Scientist: The target is a CRISPR type III-associated protein from the FCB group of bacteria, possibly just one domain of it.

The target sequence is: MNIKYKITFFGDWHCGSGLSSGVDVDLLVIKDENNLPFIPGKTIKGLVREAVEEINQLSKSDDDETKEMIHQAFGYFDKKNKEATKGLCFFANAELNEELKKKITEAQFSKYLYRRIASTAINDEGVAEEHSLRRIEVTIPCELYGKIIDVPEELEINIIKGLRFIKRLGQNRNRGLGRCSITIINEGGTK

The starting binder, a 64-residue miniprotein, is: DDEEIREKIKEMREFLEKHRSDFTDEEYRILQEELDQMEEDLDITNFLKYLTHFLELQEKRKKR

Predicted complex (target, then binder):
Amino acid sequence: MNIKYKITFFGDWHCGSGLSSGVDVDLLVIKDENNLPFIPGKTIKGLVREAVEEINQLSKSDDDETKEMIHQAFGYFDKKNKEATKGLCFFANAELNEELKKKITEAQFSKYLYRRIASTAINDEGVAEEHSLRRIEVTIPCELYGKIIDVPEELEINIIKGLRFIKRLGQNRNRGLGRCSITIINEGGTK
Amino acid sequence: DDEEIREKIKEMREFLEKHRSDFTDEEYRILQEELDQMEEDLDITNFLKYLTHFLELQEKRKKR
Repeated sequence: MNIKYKITFFGDWHCGSGLSSGVDVDLLVIKDENNLPFIPGKTIKGLVREAVEEINQLSKSDDDETKEMIHQAFGYFDKKNKEATKGLCFFANAELNEELKKKITEAQFSKYLYRRIASTAINDEGVAEEHSLRRIEVTIPCELYGKIIDVPEELEINIIKGLRFIKRLGQNRNRGLGRCSITIINEGGTK
Repeated sequence: DDEEIREKIKEMREFLEKHRSDFTDEEYRILQEELDQMEEDLDITNFLKYLTHFLELQEKRKKR
């Protein structure tokens, strides 16, 4: 079965590309070919897997059936034989609404989706380090749409709980970035 | 920089004016107020909310 969901960001967020642009901006956000923001499906998959595993650990049991279903959905790595088993679920990229993407691209408004903020390095005691000057690129608040394909029926509820468990997404979450809420999209008036 | 933000908001206003006929006087006033707030704040954080609202109102006219 397939799960459709929406990520609502309440503040600025940073899903990093691993690139930097010169001396003024140290960290850039990932963008598609039209300069639009998105979150890679593998990033969503990792976060959902962590959430599902944490929820399972906090529940009543070390349920081996649930652990096995998680391995089937997300895959696992056999350290002994150095073998990876591919998961059944496919996590699509989370993207802006399609009509909104078309309008932004047509009007060349993608430059309005990003801004730069100061980011000061903080030591282990929570005190700003002197002479630490950084700028990071962030994306303004928005709504992103994603889907998970070929979800085992036995795991549907676990994955939905995992999605709802996620309240922050992206890097620098401990500095207030990436506050979000994920909701499940029911197909209104299913045809 | 403040001048860059003012230029961006000017572009947004020009786009709204280009599509003026898509909106009633009340809808147009509402969209103008949203742009006015971003200009007063010199902050485009609400740009996507504005554009979403713009598109919703525009779609209502296409169904007439």

Where do they meet?

Colleague: On a largely hydrophobic target surface. Leu100, Ile104, Phe109, Tyr112 and Leu113 lie in helices, Ile140, Pro141 and Cys142 in a loop, and charged Lys103, Lys111 and Arg115 nearby. The binder covers it with its first and third helices and a loop. Every structure and binding outcome here is a prediction from a modeled interface, not a measurement.

Scientist: What does T45I do in the binder's loop?

Colleague: It is predicted to be very harmful. Thr45 rests against the target's Pro141, but with isoleucine the binder has no reliable placement. The swap replaces a hydroxyl with hydrocarbon, though the contacts don't explain why that costs so much. The starting design remains the current lead.

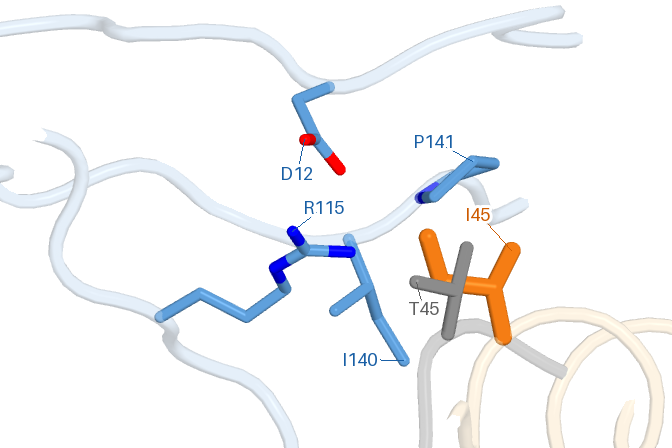
T45I near target Asp12, Arg115, Ile140 and Pro141, with the old side chain gray, the new one orange and target residues blue. Here and below, any dashes link polar atoms that lie close in one sampled model; only those that persist from model to model count as bonds in the text.

Scientist: What about F15D with D43Y?

Colleague: That variant is computed to be unfavorable. Phe15, in the first helix, lies against the target's Lys103, Ala107 and Phe109, while loop residue Asp43 forms a salt bridge with target Arg115. The variant's position is uncertain, but putting charge on a greasy patch or removing the ion pair could each hurt.

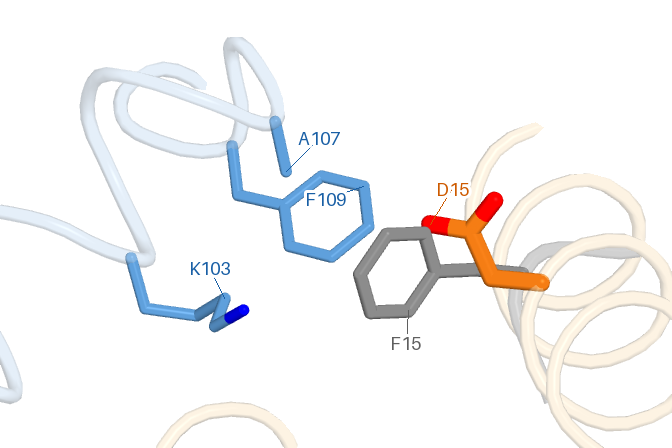
F15D with target Lys103, Ala107 and Phe109, the variant laid onto the earlier design's pose.

Scientist: And D43S with F47L?

Colleague: The pair is predicted to be harmful, with no dependable binding pose. Phe47, in the third helix, meets the target's Phe109, Tyr112 and Leu113. Leucine offers less surface than that ring, and serine cannot supply Asp43's charge. Either might be responsible.

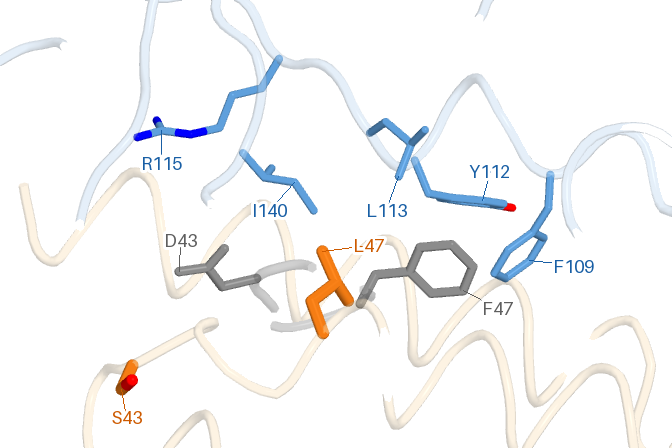
F47L and D43S with target Phe109, Tyr112, Leu113, Arg115 and Ile140.

Scientist: How do E11D and E59P fare?

Colleague: Together they are computed to be unfavorable, and the docking is uncertain. The binder's Glu11 pairs with target Lys111 and hydrogen-bonds to Tyr112, which shorter aspartate may struggle to reach. Proline removes Glu59's negative charge from beside target Glu99, but may disrupt the third helix.

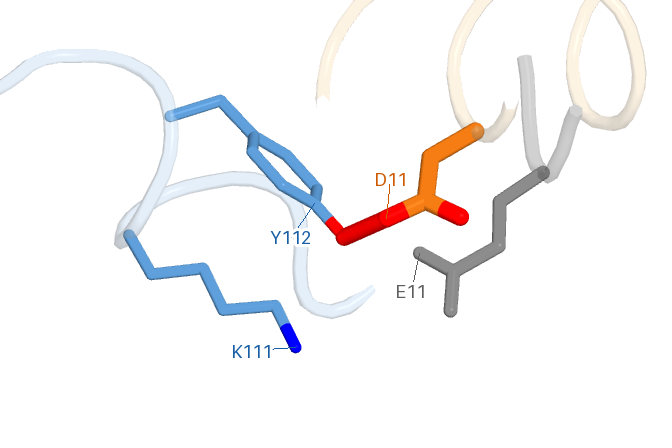
E11D with target Lys111 and Tyr112.

Scientist: Suppose two phenylalanines change, with F15N and F47N?

Colleague: This is predicted to be severely harmful. Both rings touch the target's Phe109 and its neighbors, and with asparagines no convincing complex emerges. Small polar amides are probably poor cover for that hydrophobic surface.

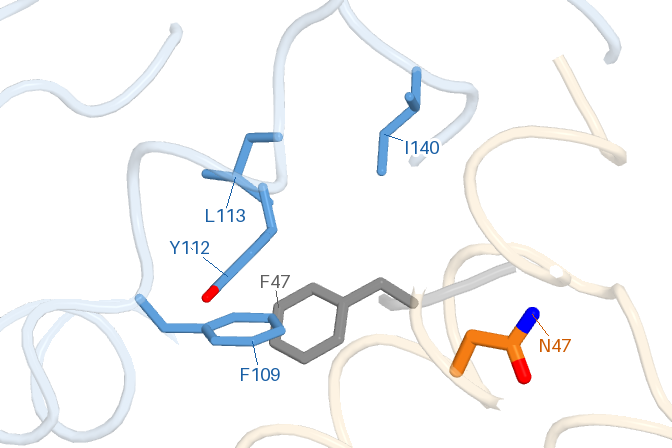
F47N with target Phe109, Tyr112, Leu113 and Ile140.

Scientist: What happens with I44L and L51I?

Colleague: They are predicted to be harmless, with no real gain, so the current lead stays. Binder residue 44 leaves the target's Tyr112 and only grazes Ile140, while residue 51 moves from Leu100 and Ile104 to Phe109. The binder's Phe47 gains target Ile140, but Asp43 loses its salt bridge. These exchanges seem to cancel.

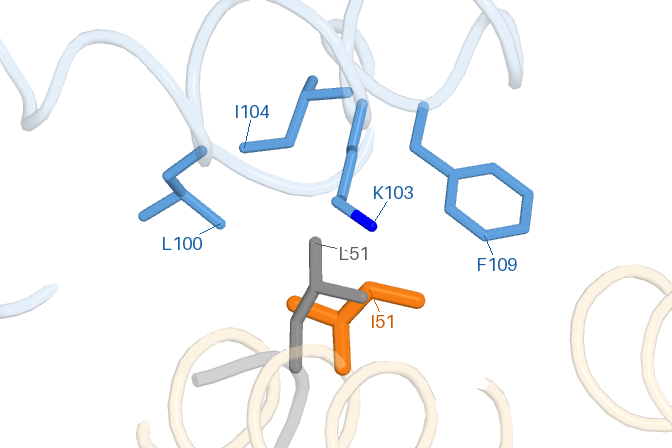
L51I with target Leu100, Lys103, Ile104 and Phe109.

Scientist: How about T45R with L48M?

Colleague: This variant is computed to be favorable and becomes the current lead. Arg45 keeps the contact with target Pro141 and forms a salt bridge with target Asp12, though it sits near positively charged Arg115. In the third helix, Met48 retains leucine's partners, Leu100, Leu113, Ile140 and Cys142, and also reaches Leu96 and Ile104. The binder's Phe47 picks up Ile140, while Asp43 loses Arg115. Flexible methionine may fill the hollow better, but the swaps' contributions can't be separated.

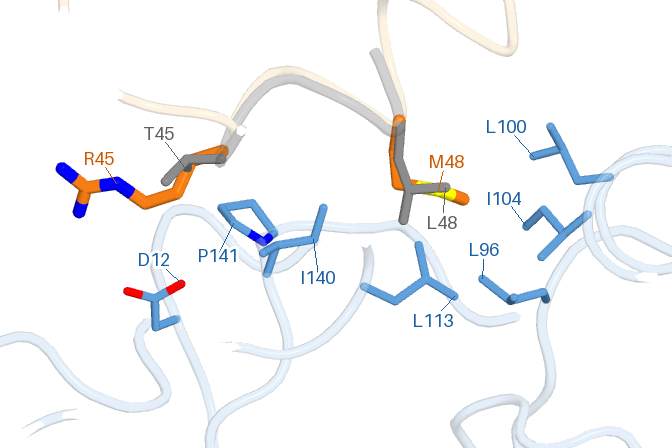
L48M and T45R with target Asp12, Leu96, Leu100, Ile104, Leu113, Ile140 and Pro141.

Scientist: And M48Q with L51E on that design?

Colleague: They are computed to be strongly unfavorable. Met48 fills that hydrophobic hollow, and Leu51 lies against the target's Leu100 and Ile104. The variant cannot be placed with confidence, plausibly because burying an amide and a carboxylate there strips away their water without supplying polar partners.

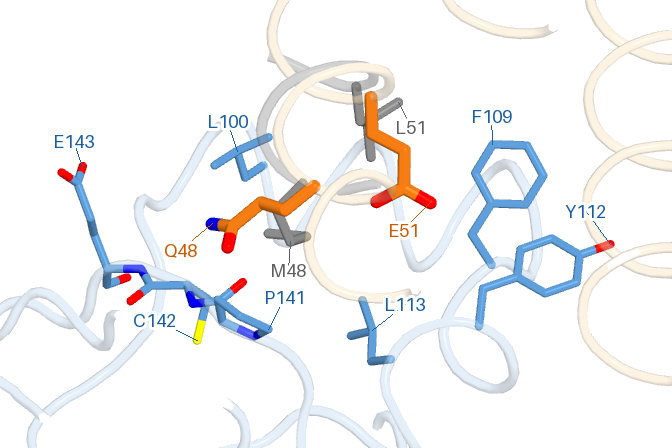
M48Q and L51E with target Leu100, Phe109, Tyr112, Leu113, Pro141, Cys142 and Glu143, the variant laid onto the earlier design's pose.

Scientist: What do R45Y and F47L do?

Colleague: The combination is predicted to be harmful. Tyr45 still meets target Pro141 but cannot keep the salt bridge to Asp12. Leu47 holds the target's Tyr112 and Ile140 while losing Phe109 and Leu113. The binder's Ile44 gains Ile140, but Leu51 lets go of Leu100, so hydrophobic coverage appears thinner overall.

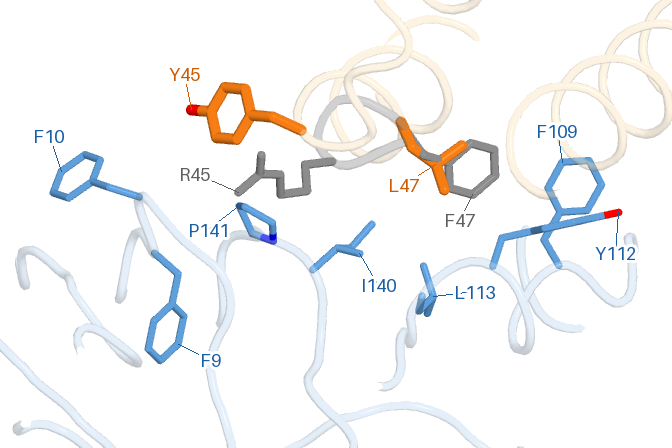
R45Y and F47L with target Phe9, Phe10, Phe109, Tyr112, Leu113, Ile140 and Pro141.

Scientist: What about K8F with F54S?

Colleague: That is computed to be neutral, and neither swap is kept. In the first helix, Phe8 adds target Phe109 to lysine's contact with Tyr112. In the third, Ser54 hydrogen-bonds to target Lys103, where phenylalanine had no lasting partner. Perhaps offsetting this, the binder's Arg45 loses its salt bridge and Glu59 approaches the target's like-charged Glu99.

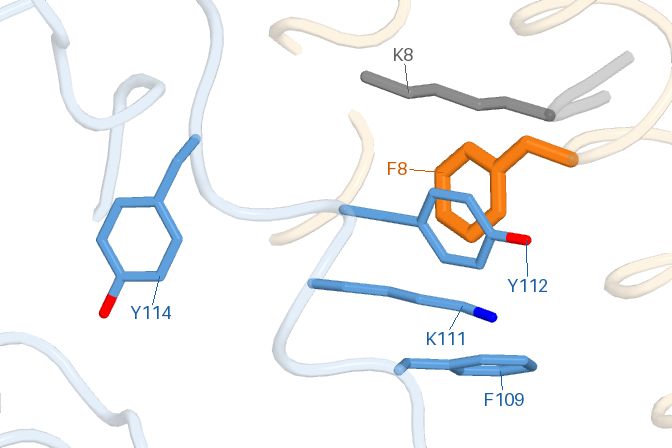
K8F with target Phe109, Lys111, Tyr112 and Tyr114.

Scientist: And F15H with F54Y?

Colleague: These are predicted to be helpful, giving a new current lead. His15 keeps the target's Phe109 but leaves Lys103 and Ala107, and Tyr54 also settles against Phe109. The binder shifts: its Glu4 meets target Arg115, and Lys8 hydrogen-bonds to the backbone of Tyr112 and Tyr114. Arg45 moves away from both Asp12 and Arg115, and Phe47 from Phe109. The gain may come from this reseating more than from either ring.

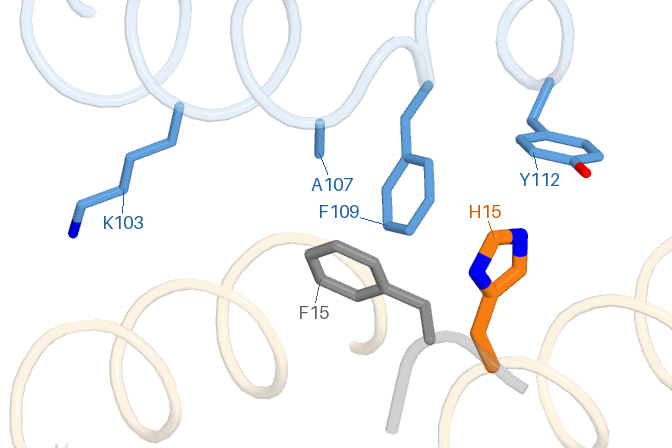
F15H with target Lys103, Ala107, Phe109 and Tyr112.

Scientist: How do E4F and E11D compare with that?

Colleague: They are computed to be highly unfavorable. Phe4, early in the first helix, lies against target Arg115 as glutamate did, but without a complementary charge. Asp11 still touches target Tyr112 yet loses the hydrogen bond, which suggests glutamate's extra reach matters.

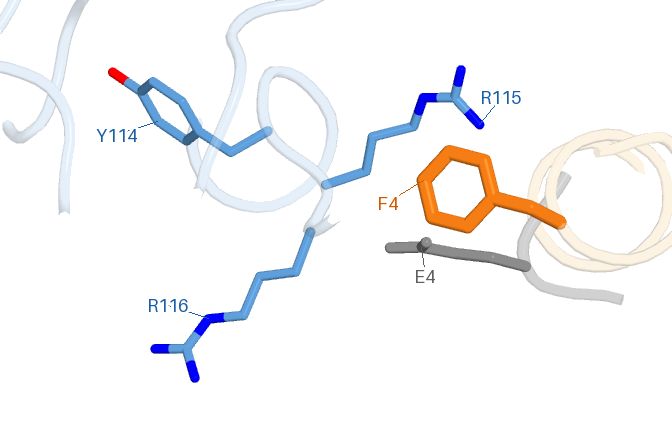
E4F with target Tyr114, Arg115 and Arg116.

Scientist: What if two charges reverse, with R45E and E59K?

Colleague: The predicted effect is very harmful. Residue 45 stays against target Pro141. In the current lead, Glu59 bridges to target Lys103 despite nearby Glu99, whereas Lys59 pairs with Glu99 instead. Glu45 might be repelled by target Asp12, but the contacts don't account for so large a drop.

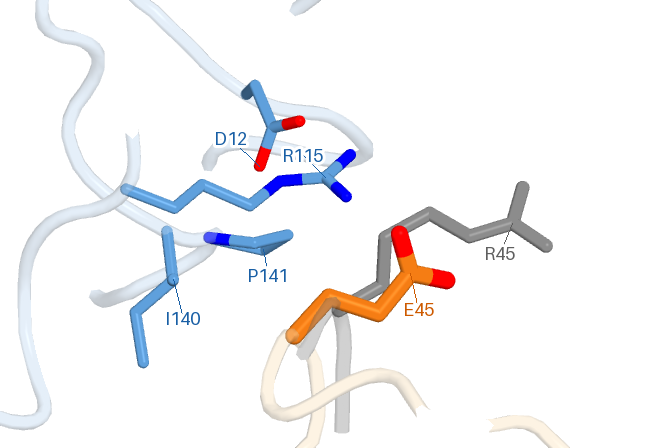
R45E with target Asp12, Arg115, Ile140 and Pro141, the old binder laid onto the new pose.

Scientist: And tyrosines, through E4Y and H15Y?

Colleague: That variant is computed to be strongly unfavorable. The new rings keep the old partners, target Arg115 and Phe109 respectively. Elsewhere the binder's Met48 gains Leu100, but Glu11 loses its hydrogen bond to Tyr112, Ile44 leaves Ile140, and Glu59 loses its bridge to Lys103. The added bulk may nudge the binder out of register.

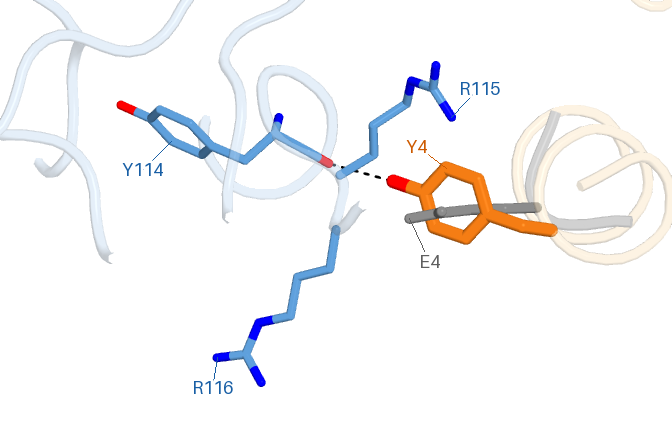
E4Y with target Tyr114, Arg115 and Arg116.

Scientist: What does E4Q do alone?

Colleague: It is predicted to be helpful and joins the current lead. Where Glu4 leans on target Arg115, Gln4 hydrogen-bonds to the backbone of Arg116. Glutamine is about the same size, but its amide can donate a hydrogen bond as well as accept one, which probably suits this strand.

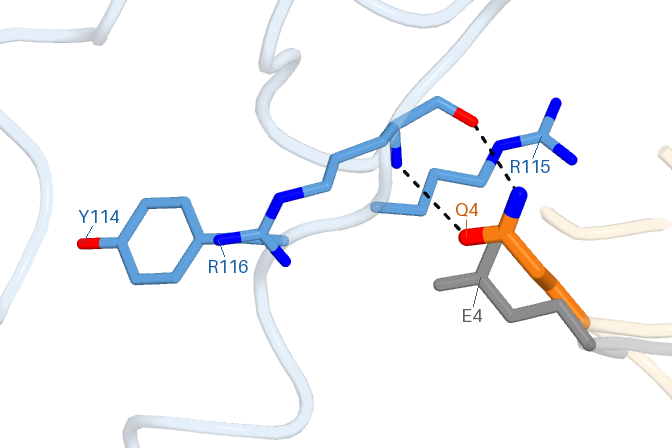
E4Q with target Tyr114, Arg115 and Arg116.

Scientist: How do I44L and L51I fare in this background?

Colleague: Here they are computed to be favorable, and both are carried forward. Their own contacts become lighter: residue 44 only brushes the target's Ile140, Pro141 and Arg115, and residue 51 skims Ile104, Phe109 and Leu113. The binder's Lys8 gains Arg115 and Met48 gains Leu100, while Asp1 loses a backbone hydrogen bond to Arg115 and Arg45 leaves Pro141. Altered branching may let neighbors settle better. The same pair was neutral earlier, so context evidently matters.

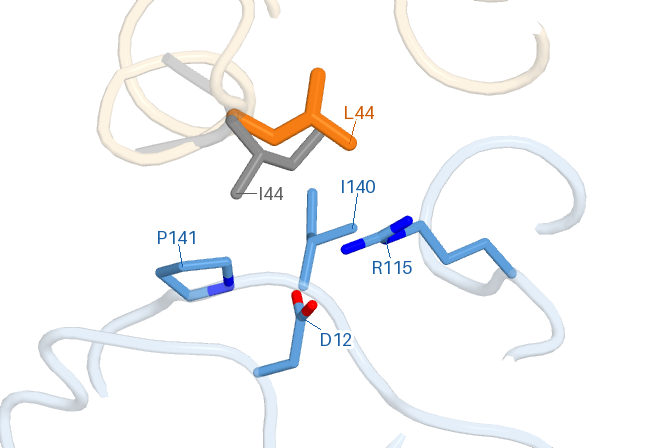
I44L with target Asp12, Arg115, Ile140 and Pro141.

Scientist: What about L42G with F47L?

Colleague: They are predicted to be severely harmful. Residue 42 has no persistent target partner either way, though glycine could loosen the loop. Leu47 keeps target Ile140 but loses Tyr112. The binder's Glu11 and His15 also lose hydrogen bonds to Tyr112, and Met12 leaves Phe109. A new hydrogen bond from Gln4 to Arg115 apparently cannot compensate.

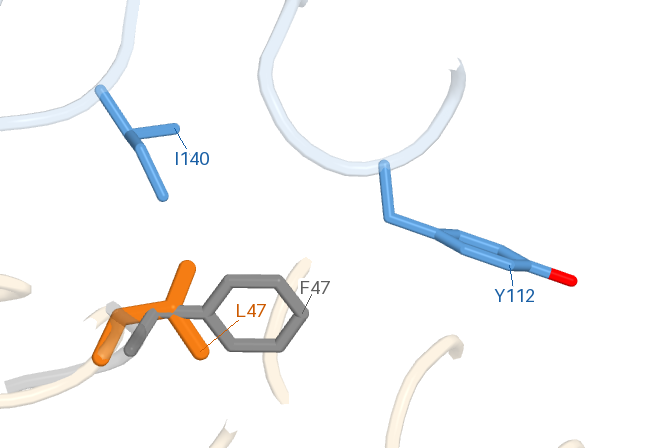
F47L with target Tyr112 and Ile140.

Scientist: And D1Q with K8M?

Colleague: This pair is computed to be very unfavorable. At the binder's tip, Gln1 rests on target Ile117, which aspartate only grazed. Met8 still lies along Arg115 but lacks lysine's amino group, and the hydrogen bonds to the Tyr112 and Tyr114 backbone disappear. The binder's Glu11 also loses its hydrogen bond to Tyr112, and Phe47 its contact with that residue, suggesting that lysine helps align the interface in this pose.

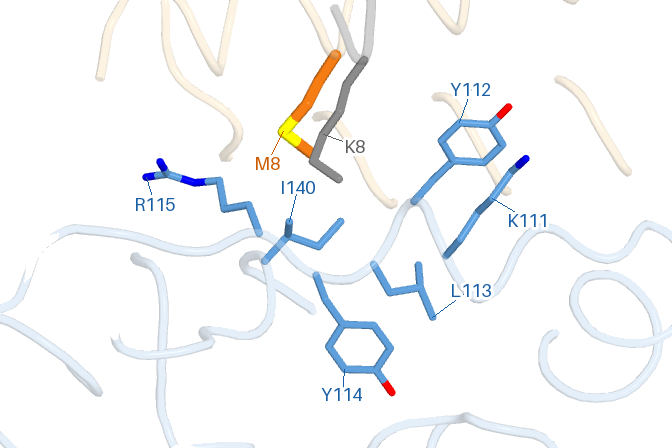
K8M with target Lys111, Tyr112, Leu113, Tyr114, Arg115 and Ile140.

Scientist: Which design is best overall?

Colleague: The one carrying E4Q, F15H, I44L, T45R, L48M, L51I and F54Y. It is computed to be far more favorable than the start, with a confidently modeled interface.

Its sequence is: DDEQIREKIKEMREHLEKHRSDFTDEEYRILQEELDQMEEDLDLRNFMKYITHYLELQEKRKKR

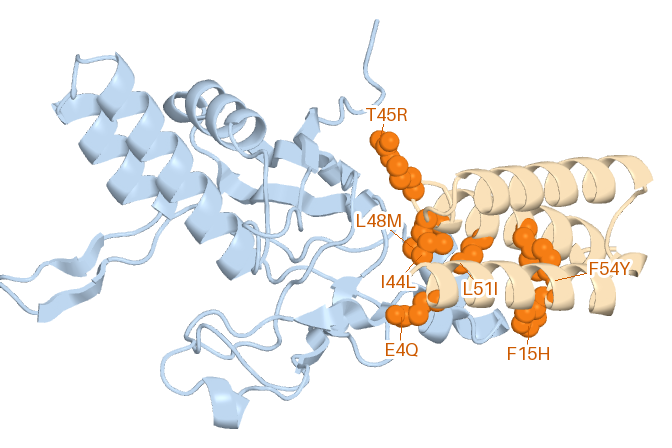
The final complex, with the target pale blue, the binder pale orange and side chains that differ from the start as orange spheres.

Scientist: So what does this target want from a binder?

Colleague: The predictions favor a hydrophobic center with well-placed polar groups beside it. On the binder's third helix, that means aromatic Phe47 against target Tyr112 and Ile140, flexible Met48 among Leu100, Leu113, Ile140 and Cys142, and Tyr54 and Leu55 against Phe109. Thr52 adds contact with Leu100, and acidic Glu59 pairs with Lys103.

On the first helix, they favor Gln4's amide for the target's Arg116 backbone and Lys8's amino group for the Tyr112 and Tyr114 backbone. Glu11 and His15 hydrogen-bond to Tyr112, while Met12 and His15 cover Phe109.

They disfavor isoleucine at binder position 45, at least in the starting design. They also disfavor variants with a smaller residue at 47, polar residues at 48 and 51, aromatic rings at 4, aspartate at 11, or reversed charges at 45 and 59. Those swaps all come in pairs, so the blame for any one of them is uncertain.